# Reading a Minibinder's Interface with ParE

The binder covers a largely helical surface of plasmid stabilization protein ParE, together with a loop near its N-terminus. Small and branched nonpolar side chains lie among arginines and glutamates here, and the 77-residue minibinder meets them mainly with its second and third helices.

Target sequence: MTLPYILTRSAAADLRNIVRYSIQTWGEAQCRAYVAQIESAATEVALSKGVFRTRDDLYPGLRVKWVGQHFIFCLPQVGQPALILAILHERMEMVDRLKSRLK

Starting binder: NPLTKEGKKFKKKLDKAVAKYEKKMKKAKSGVAKFYVFIDGMDEVLALADKVPATQETIVLFTQAILALLNIWLALQ

Structure prediction before any mutation:
Amino acid sequence: MTLPYILTRSAAADLRNIVRYSIQTWGEAQCRAYVAQIESAATEVALSKGVFRTRDDLYPGLRVKWVGQHFIFCLPQVGQPALILAILHERMEMVDRLKSRLK
Amino acid sequence: NPLTKEGKKFKKKLDKAVAKYEKKMKKAKSGVAKFYVFIDGMDEVLALADKVPATQETIVLFTQAILALLNIWLALQ
Repeated sequence: MTLPYILTRSAAADLRNIVRYSIQTWGEAQCRAYVAQIESAATEVALSKGVFRTRDDLYPGLRVKWVGQHFIFCLPQVGQPALILAILHERMEMVDRLKSRLK
Repeated sequence: NPLTKEGKKFKKKLDKAVAKYEKKMKKAKSGVAKFYVFIDGMDEVLALADKVPATQETIVLFTQAILALLNIWLALQ
């Protein structure tokens, strides 16, 4: 049971909100598919697989992965699973939201 | 590493919640019904996490619970 990543409470709340929005907007089947896509993307960025950007300008080593309409923010950790800090809609103010979560 | 006393108490509450919502998800008769059970489960786990400090130990335990619910939900559909 090795976790590919760990979630902050705020990132889990982001996921919960995405799930609720997606079912209300696209229905159950599309919501389920999108959430699986997000989980897969989170696993990939946490394990240094696939395509993502490094945003050292925001925080040293910060990885940013685009999936659907969202960005996943991932911080690798020495000797621990990578930390998912946020899953933010592409139109949100990422700097302000990330800074409060990096404290 | 063994869990602290606080970690053991938190894990027990999380395991109970995951088991409760797994049972409810399996009994729900439609994909939409299973979805709302999953959301309720996430809400309970988030509420439990709000009552403990955000330490490495509690974040790991919290993540395990969230991912358990998520994987149960995804597997049932």

All structures and binding outcomes here are computed rather than measured. Each mutant is made from and compared with the current lead, initially the starting binder. Target residues are labelled ParE; all others belong to the binder.

## M42S

Problem: M42, in helix 2, rests against ParE L15 and R16. True or false: M42S would cost the binder some of its predicted binding.

Solution: True, much of the predicted binding is lost, and the starting binder stays the lead. Serine hydrogen-bonds to ParE R16 but no longer reaches ParE L15. The polar contact probably cannot replace methionine's nonpolar packing.

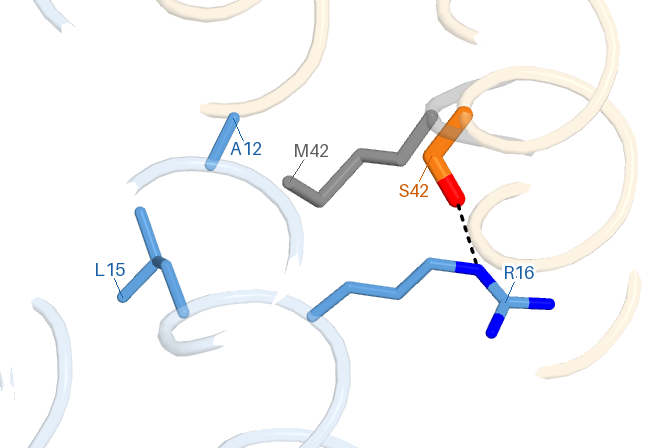
M42S beside ParE A12, L15 and R16, with the old side chain gray, the new one orange and target residues blue. Only one of the repeated predictions is pictured each time, with dashes for its possible hydrogen bonds; only those that persist from model to model count as bonds in the text.

## Q64V

Problem: Q64, in helix 3, touches ParE L3 in the N-terminal loop. Does Q64V render the modelled binder less effective?

Solution: No; it is predicted to be about equally effective, and Q64 stays. Valine also touches ParE L3, suggesting that this contact does not need glutamine's amide.

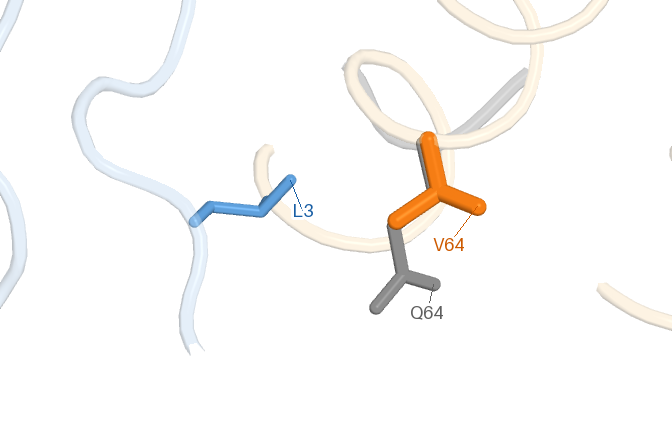
Q64V beside ParE L3.

## L46H

Problem: L46, in helix 2, lies against ParE R16. Is predicted binding better after L46H, or not?

Solution: It is predicted to be worse, so leucine stays. Histidine contacts ParE A12 and A13 instead, while M42 loses ParE L15. A polar ring may be a poor partner for these alanines.

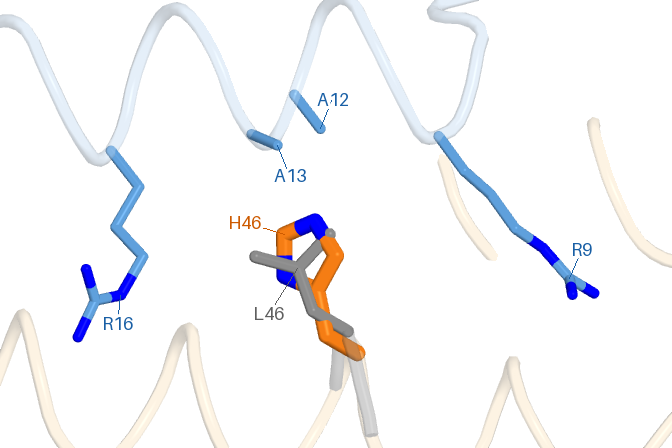
L46H among ParE R9, A12, A13 and R16.

## T63Y+Q77F

Problem: T63, in helix 3, contacts ParE L3 and I6 and hydrogen-bonds to the backbone of ParE L7. The terminal Q77 hydrogen-bonds to ParE E28 and touches ParE R32. True or false: T63Y+Q77F would weaken predicted binding.

Solution: True, the predicted loss is large, and neither mutation is kept. The complex cannot be modelled reliably, so its contacts are unknown. Tyrosine may crowd the target backbone where threonine fits, but either mutation could be responsible.

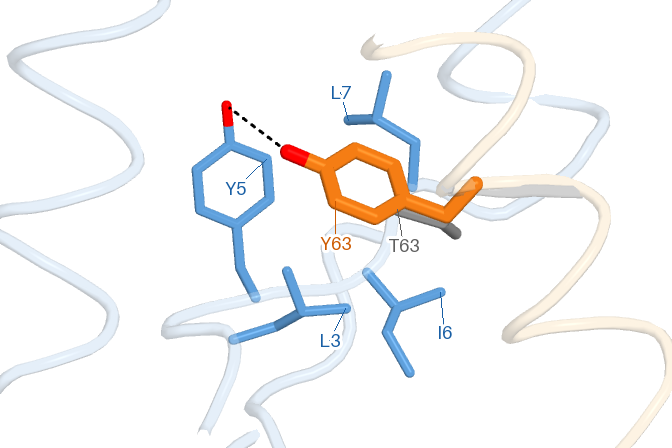
T63Y with ParE L3, Y5, I6 and L7.

## M42D+L74Y

Problem: M42 contacts ParE L15 and R16. L74, in helix 3, touches ParE R32 and A36, and its backbone hydrogen-bonds to that arginine. Does M42D+L74Y render the binder less effective in the predictions?

Solution: Yes, it is predicted to be far less effective, and the pair is dropped. D42 forms a salt bridge with ParE R16 but loses ParE L15. Y74 contacts ParE R32, V35 and A36 and hydrogen-bonds to ParE E39. The resemblance to M42S points toward the loss of methionine, although tyrosine's own effect is unresolved.

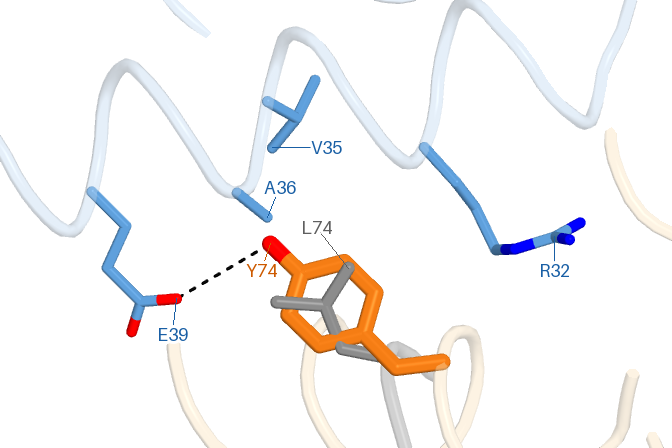
L74Y with ParE R32, V35, A36 and E39.

## L46W

Problem: L46 sits against ParE R16, and tryptophan is a much larger hydrophobic residue. Is computed binding better after L46W, or not?

Solution: Not better. Computed binding is far worse, and the current lead stands. Tryptophan spreads across ParE R9, A12, A13 and R16, but I39 loses ParE V19, M42 loses ParE L15, and V52 loses its backbone hydrogen bond to ParE R9. The bulky ring seems to gain contacts at its neighbours' expense.

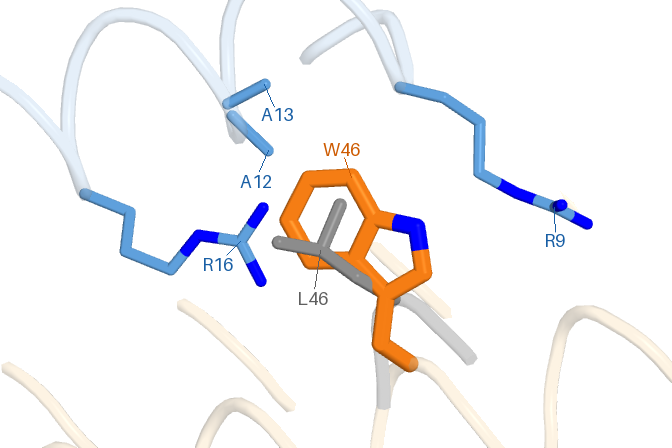
L46W among ParE R9, A12, A13 and R16.

## L74K

Problem: L74 lies against ParE R32 and A36, with a backbone hydrogen bond to the arginine. True or false: L74K would cost some predicted binding.

Solution: False; it gains predicted binding and becomes the current lead. Lysine exchanges leucine's contacts for a salt bridge with ParE E39. Pairing with this carboxylate probably outweighs the lost packing, though contacts also shift along helix 2.

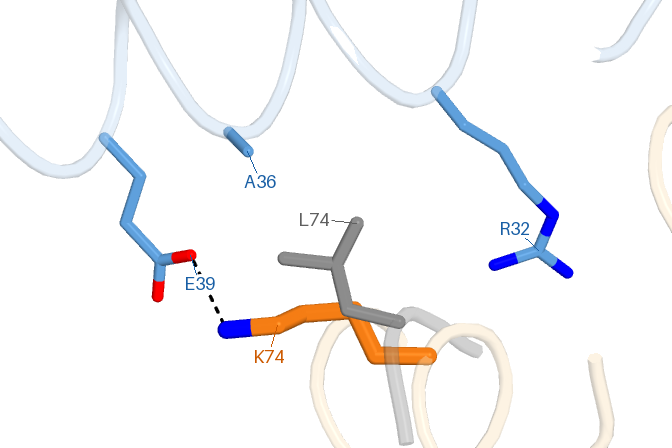
L74K with ParE R32, A36 and E39.

## D43L+Q64V

Problem: D43, in helix 2, lies against ParE R16 and forms a salt bridge with it, while Q64 touches ParE L3. Does D43L+Q64V make the modelled binder less effective?

Solution: Yes, predicted binding falls sharply, and both mutations are discarded. L43 still touches ParE R16 but cannot pair with its charge; V64 contacts ParE M1 and L3. Since Q64V alone changes little in the starting binder, removing the arginine's polar partner is the likelier cause.

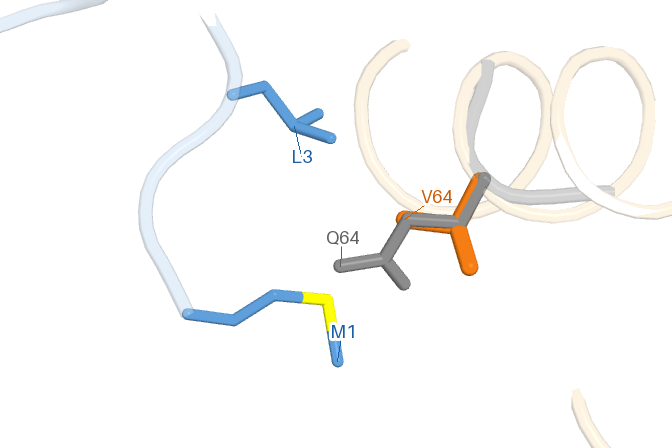
Q64V beside ParE M1 and L3.

## K74H

Problem: K74, near the end of helix 3, makes a salt bridge with ParE E39. Is predicted binding better after K74H, or not?

Solution: Better, yes, according to the prediction, and this mutant becomes the current lead. Histidine hydrogen-bonds to ParE E39 and touches ParE A36, while L46 gains ParE A12 and L70 gains ParE L15. The ring may combine a polar interaction with some of the packing that leucine supplies.

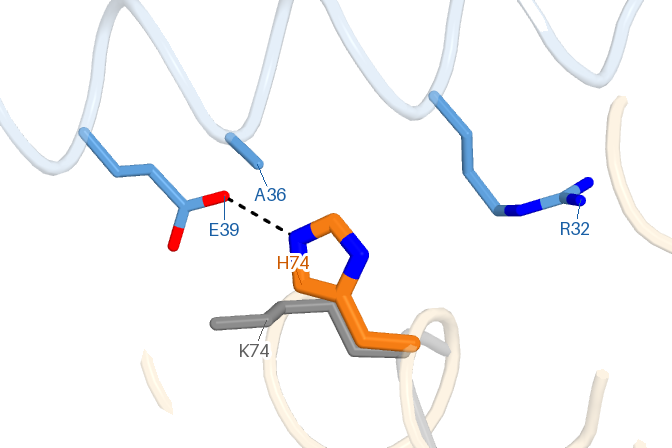
K74H with ParE R32, A36 and E39.

## L46H with H74 present

Problem: In the current lead, L46 rests on ParE A12 and A13. True or false: L46H would cost predicted binding in this setting.

Solution: True, predicted binding is lost, and L46 stays. Histidine hydrogen-bonds to the backbone of ParE R9 and touches ParE A12, but I66 loses that alanine. With histidine unfavourable in both settings, the site appears to prefer a nonpolar side chain of moderate size.

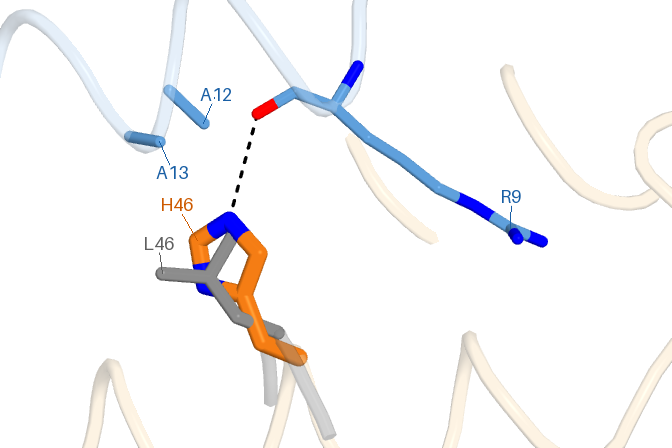
L46H with ParE R9, A12 and A13.

## L46Y+Q56L

Problem: L46 covers ParE A12 and A13, while Q56, in helix 3, touches and hydrogen-bonds to ParE Q80. Does L46Y+Q56L render the modelled binder less effective?

Solution: Yes, it is expected to bind far less well, so the current lead stands. Tyrosine contacts ParE R9 and A13, I66 loses ParE A12, and L56 touches ParE Q80 without the hydrogen bond. The other rings tried at position 46 make tyrosine a suspect, but this pair does not isolate it.

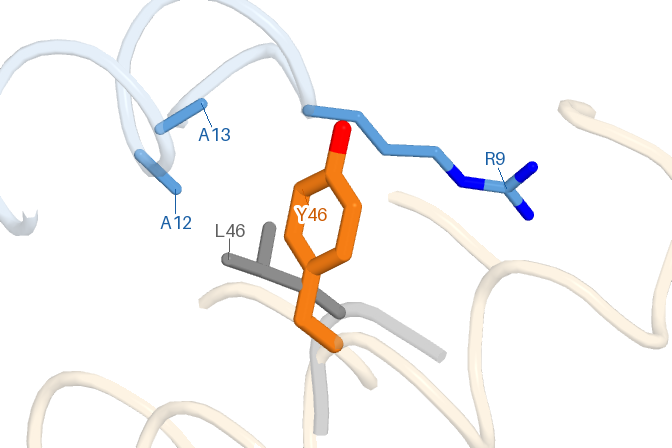
L46Y with ParE R9, A12 and A13.

## L70P

Problem: L70, within helix 3, contacts ParE L15 and E39. Is computed binding better after L70P, or not?

Solution: Computed binding is much worse, and leucine is retained. No dependable bound structure emerges. Proline lacks the backbone amide hydrogen that a regular helix needs, so it probably distorts helix 3 as well as removing leucine's packing.

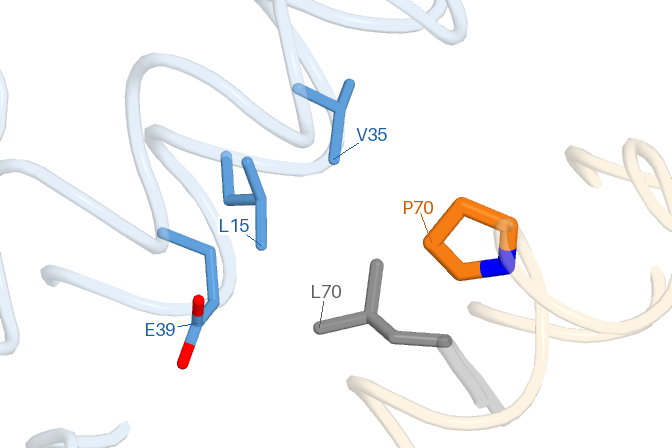
L70P with ParE L15, V35 and E39.

## Q77W

Problem: Q77, just beyond helix 3, now touches and hydrogen-bonds to ParE R32. True or false: Q77W would cost the binder some predicted binding.

Solution: True, predicted binding weakens, and Q77 stays. Tryptophan lies against ParE E28 and R32 without the hydrogen bond, and L46 loses ParE A12. This charged patch may suit an amide better than a large aromatic ring.

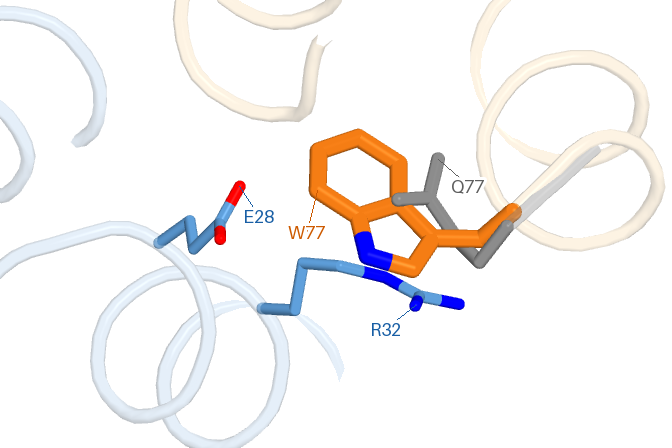
Q77W beside ParE E28 and R32.

## L46V+H74L

Problem: L46 contacts ParE A12 and A13, while H74 touches ParE A36 and hydrogen-bonds to ParE E39. Does L46V+H74L leave the modelled binder less effective?

Solution: Yes, far less effective by prediction, and neither mutation is kept. Valine only grazes ParE R9, and L74 returns to ParE R32 and A36 with no bond to ParE E39. Valine may be too short, and the reversion undoes an earlier gain, so both plausibly contribute.

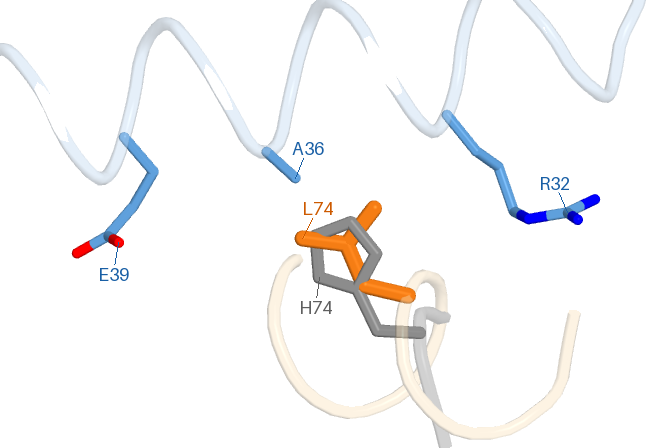
H74L with ParE R32, A36 and E39.

## M42Q

Problem: M42 now touches just ParE R16, and glutamine is of similar length. Is predicted binding better after M42Q, or not?

Solution: Not better; predicted binding is far worse, so methionine stays. Glutamine also touches ParE R16, and the contacts do not explain the drop. Together with the serine and aspartate mutants, it suggests that position 42 needs nonpolar character.

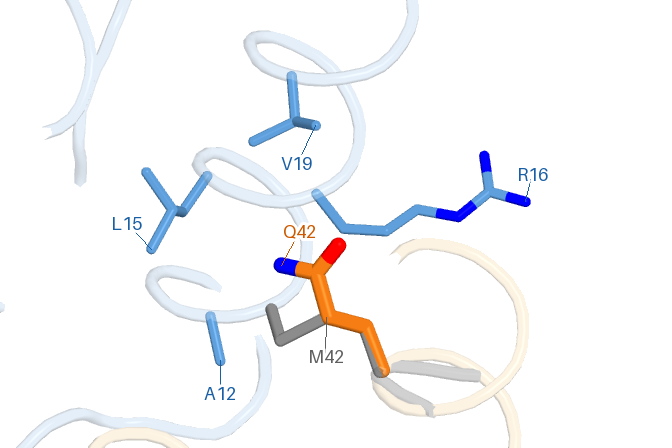
M42Q among ParE A12, L15, R16 and V19.

## F35T+Q56A

Problem: F35, in helix 2, contacts ParE V19, R20, I23 and C31. Q56 touches and hydrogen-bonds to ParE Q80. True or false: F35T+Q56A would cost predicted binding.

Solution: False; predicted binding improves, and both mutations enter the current lead. T35 keeps only ParE I23, and A56 scarcely reaches ParE Q80. Meanwhile, Y36 gains ParE I23 and M42 gains ParE A12. Smaller side chains may let the helices settle more comfortably, but neither mutation can be credited alone.

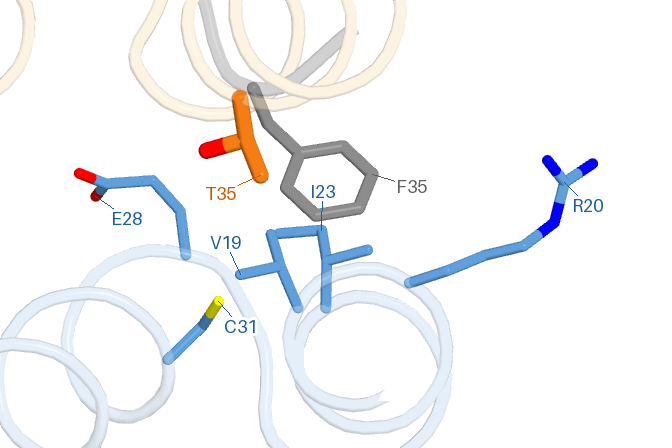
F35T with ParE V19, R20, I23, E28 and C31.

## D43N

Problem: D43 sits against ParE R16 in a salt bridge. Does D43N, which removes the negative charge, render the modelled binder less effective?

Solution: No; predicted binding is about the same, and the current lead keeps D43. Asparagine hydrogen-bonds to ParE R16. Set beside D43L+Q64V, this suggests that a polar partner for the arginine matters more than a full charge.

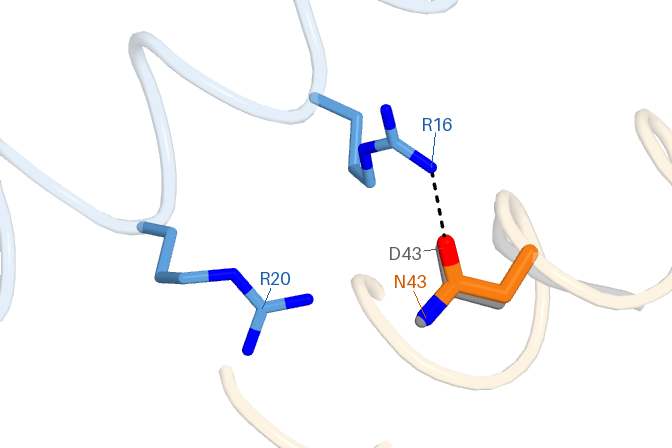
D43N beside ParE R16 and R20.

## F62E

Problem: F62, in helix 3, rests against ParE R9 and A12. Is predicted binding better after F62E, or not?

Solution: Not better; predicted binding is essentially unchanged, and F62 stays. Glutamate forms a salt bridge with ParE R9, while D50 loses its own bridge to that arginine. The backbones of A49 and V52 also gain hydrogen bonds to it. The new polar contacts may roughly offset the lost bridge and packing.

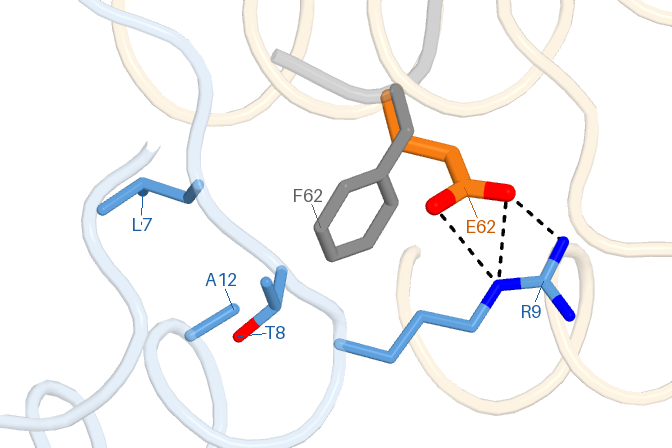
F62E with ParE L7, T8, R9 and A12.

## The resulting binder

The best design overall is the starting binder with F35T+Q56A+L74H, and it is predicted to bind far better than the start.

Final sequence: NPLTKEGKKFKKKLDKAVAKYEKKMKKAKSGVAKTYVFIDGMDEVLALADKVPATAETIVLFTQAILALLNIWHALQ

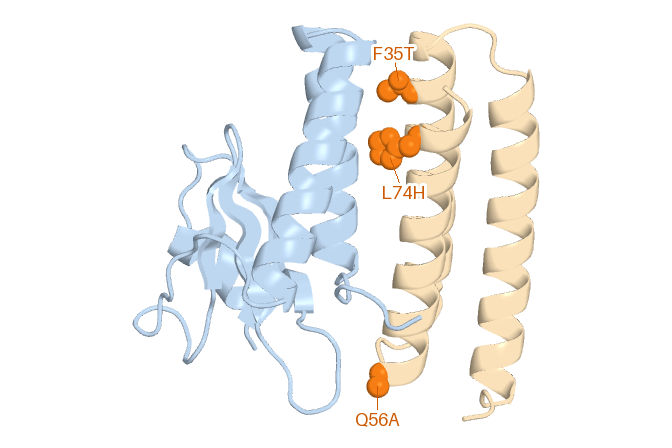
The whole final complex, with ParE pale blue, the binder pale orange and the side chains that differ from the start as orange spheres.

## What ParE wants from a binder

On helix 2, the predictions favor well-fitted nonpolar side chains over ParE A12, A13, L15 and R16: methionine at 42 and leucine at 46. Beside them, position 43 does best with a polar partner for ParE R16, either aspartate or asparagine.

At the end of helix 3, they favor a residue at 74 that pairs with ParE E39, with histidine ahead of lysine and lysine ahead of leucine. Glutamine at 77 suits ParE R32 better than tryptophan does. The smaller T35 and A56 are favored as a pair, while position 62 tolerates glutamate and position 64 tolerates valine.

The modelled interface also includes T63 bonding to the backbone of ParE L7, and L70 against ParE L15 and E39. Y36, F38, I39, I59, I66, L67 and W73 add packing, and D50 pairs with ParE R9, though no mutant tests these directly.

The predictions argue against polar residues at 42, rings at 46 and proline at 70. Less certainly, because each appears only in a double mutant, they disfavor leucine at 43, valine at 46 and tyrosine at 63. A new contact is best judged together with the contacts it displaces.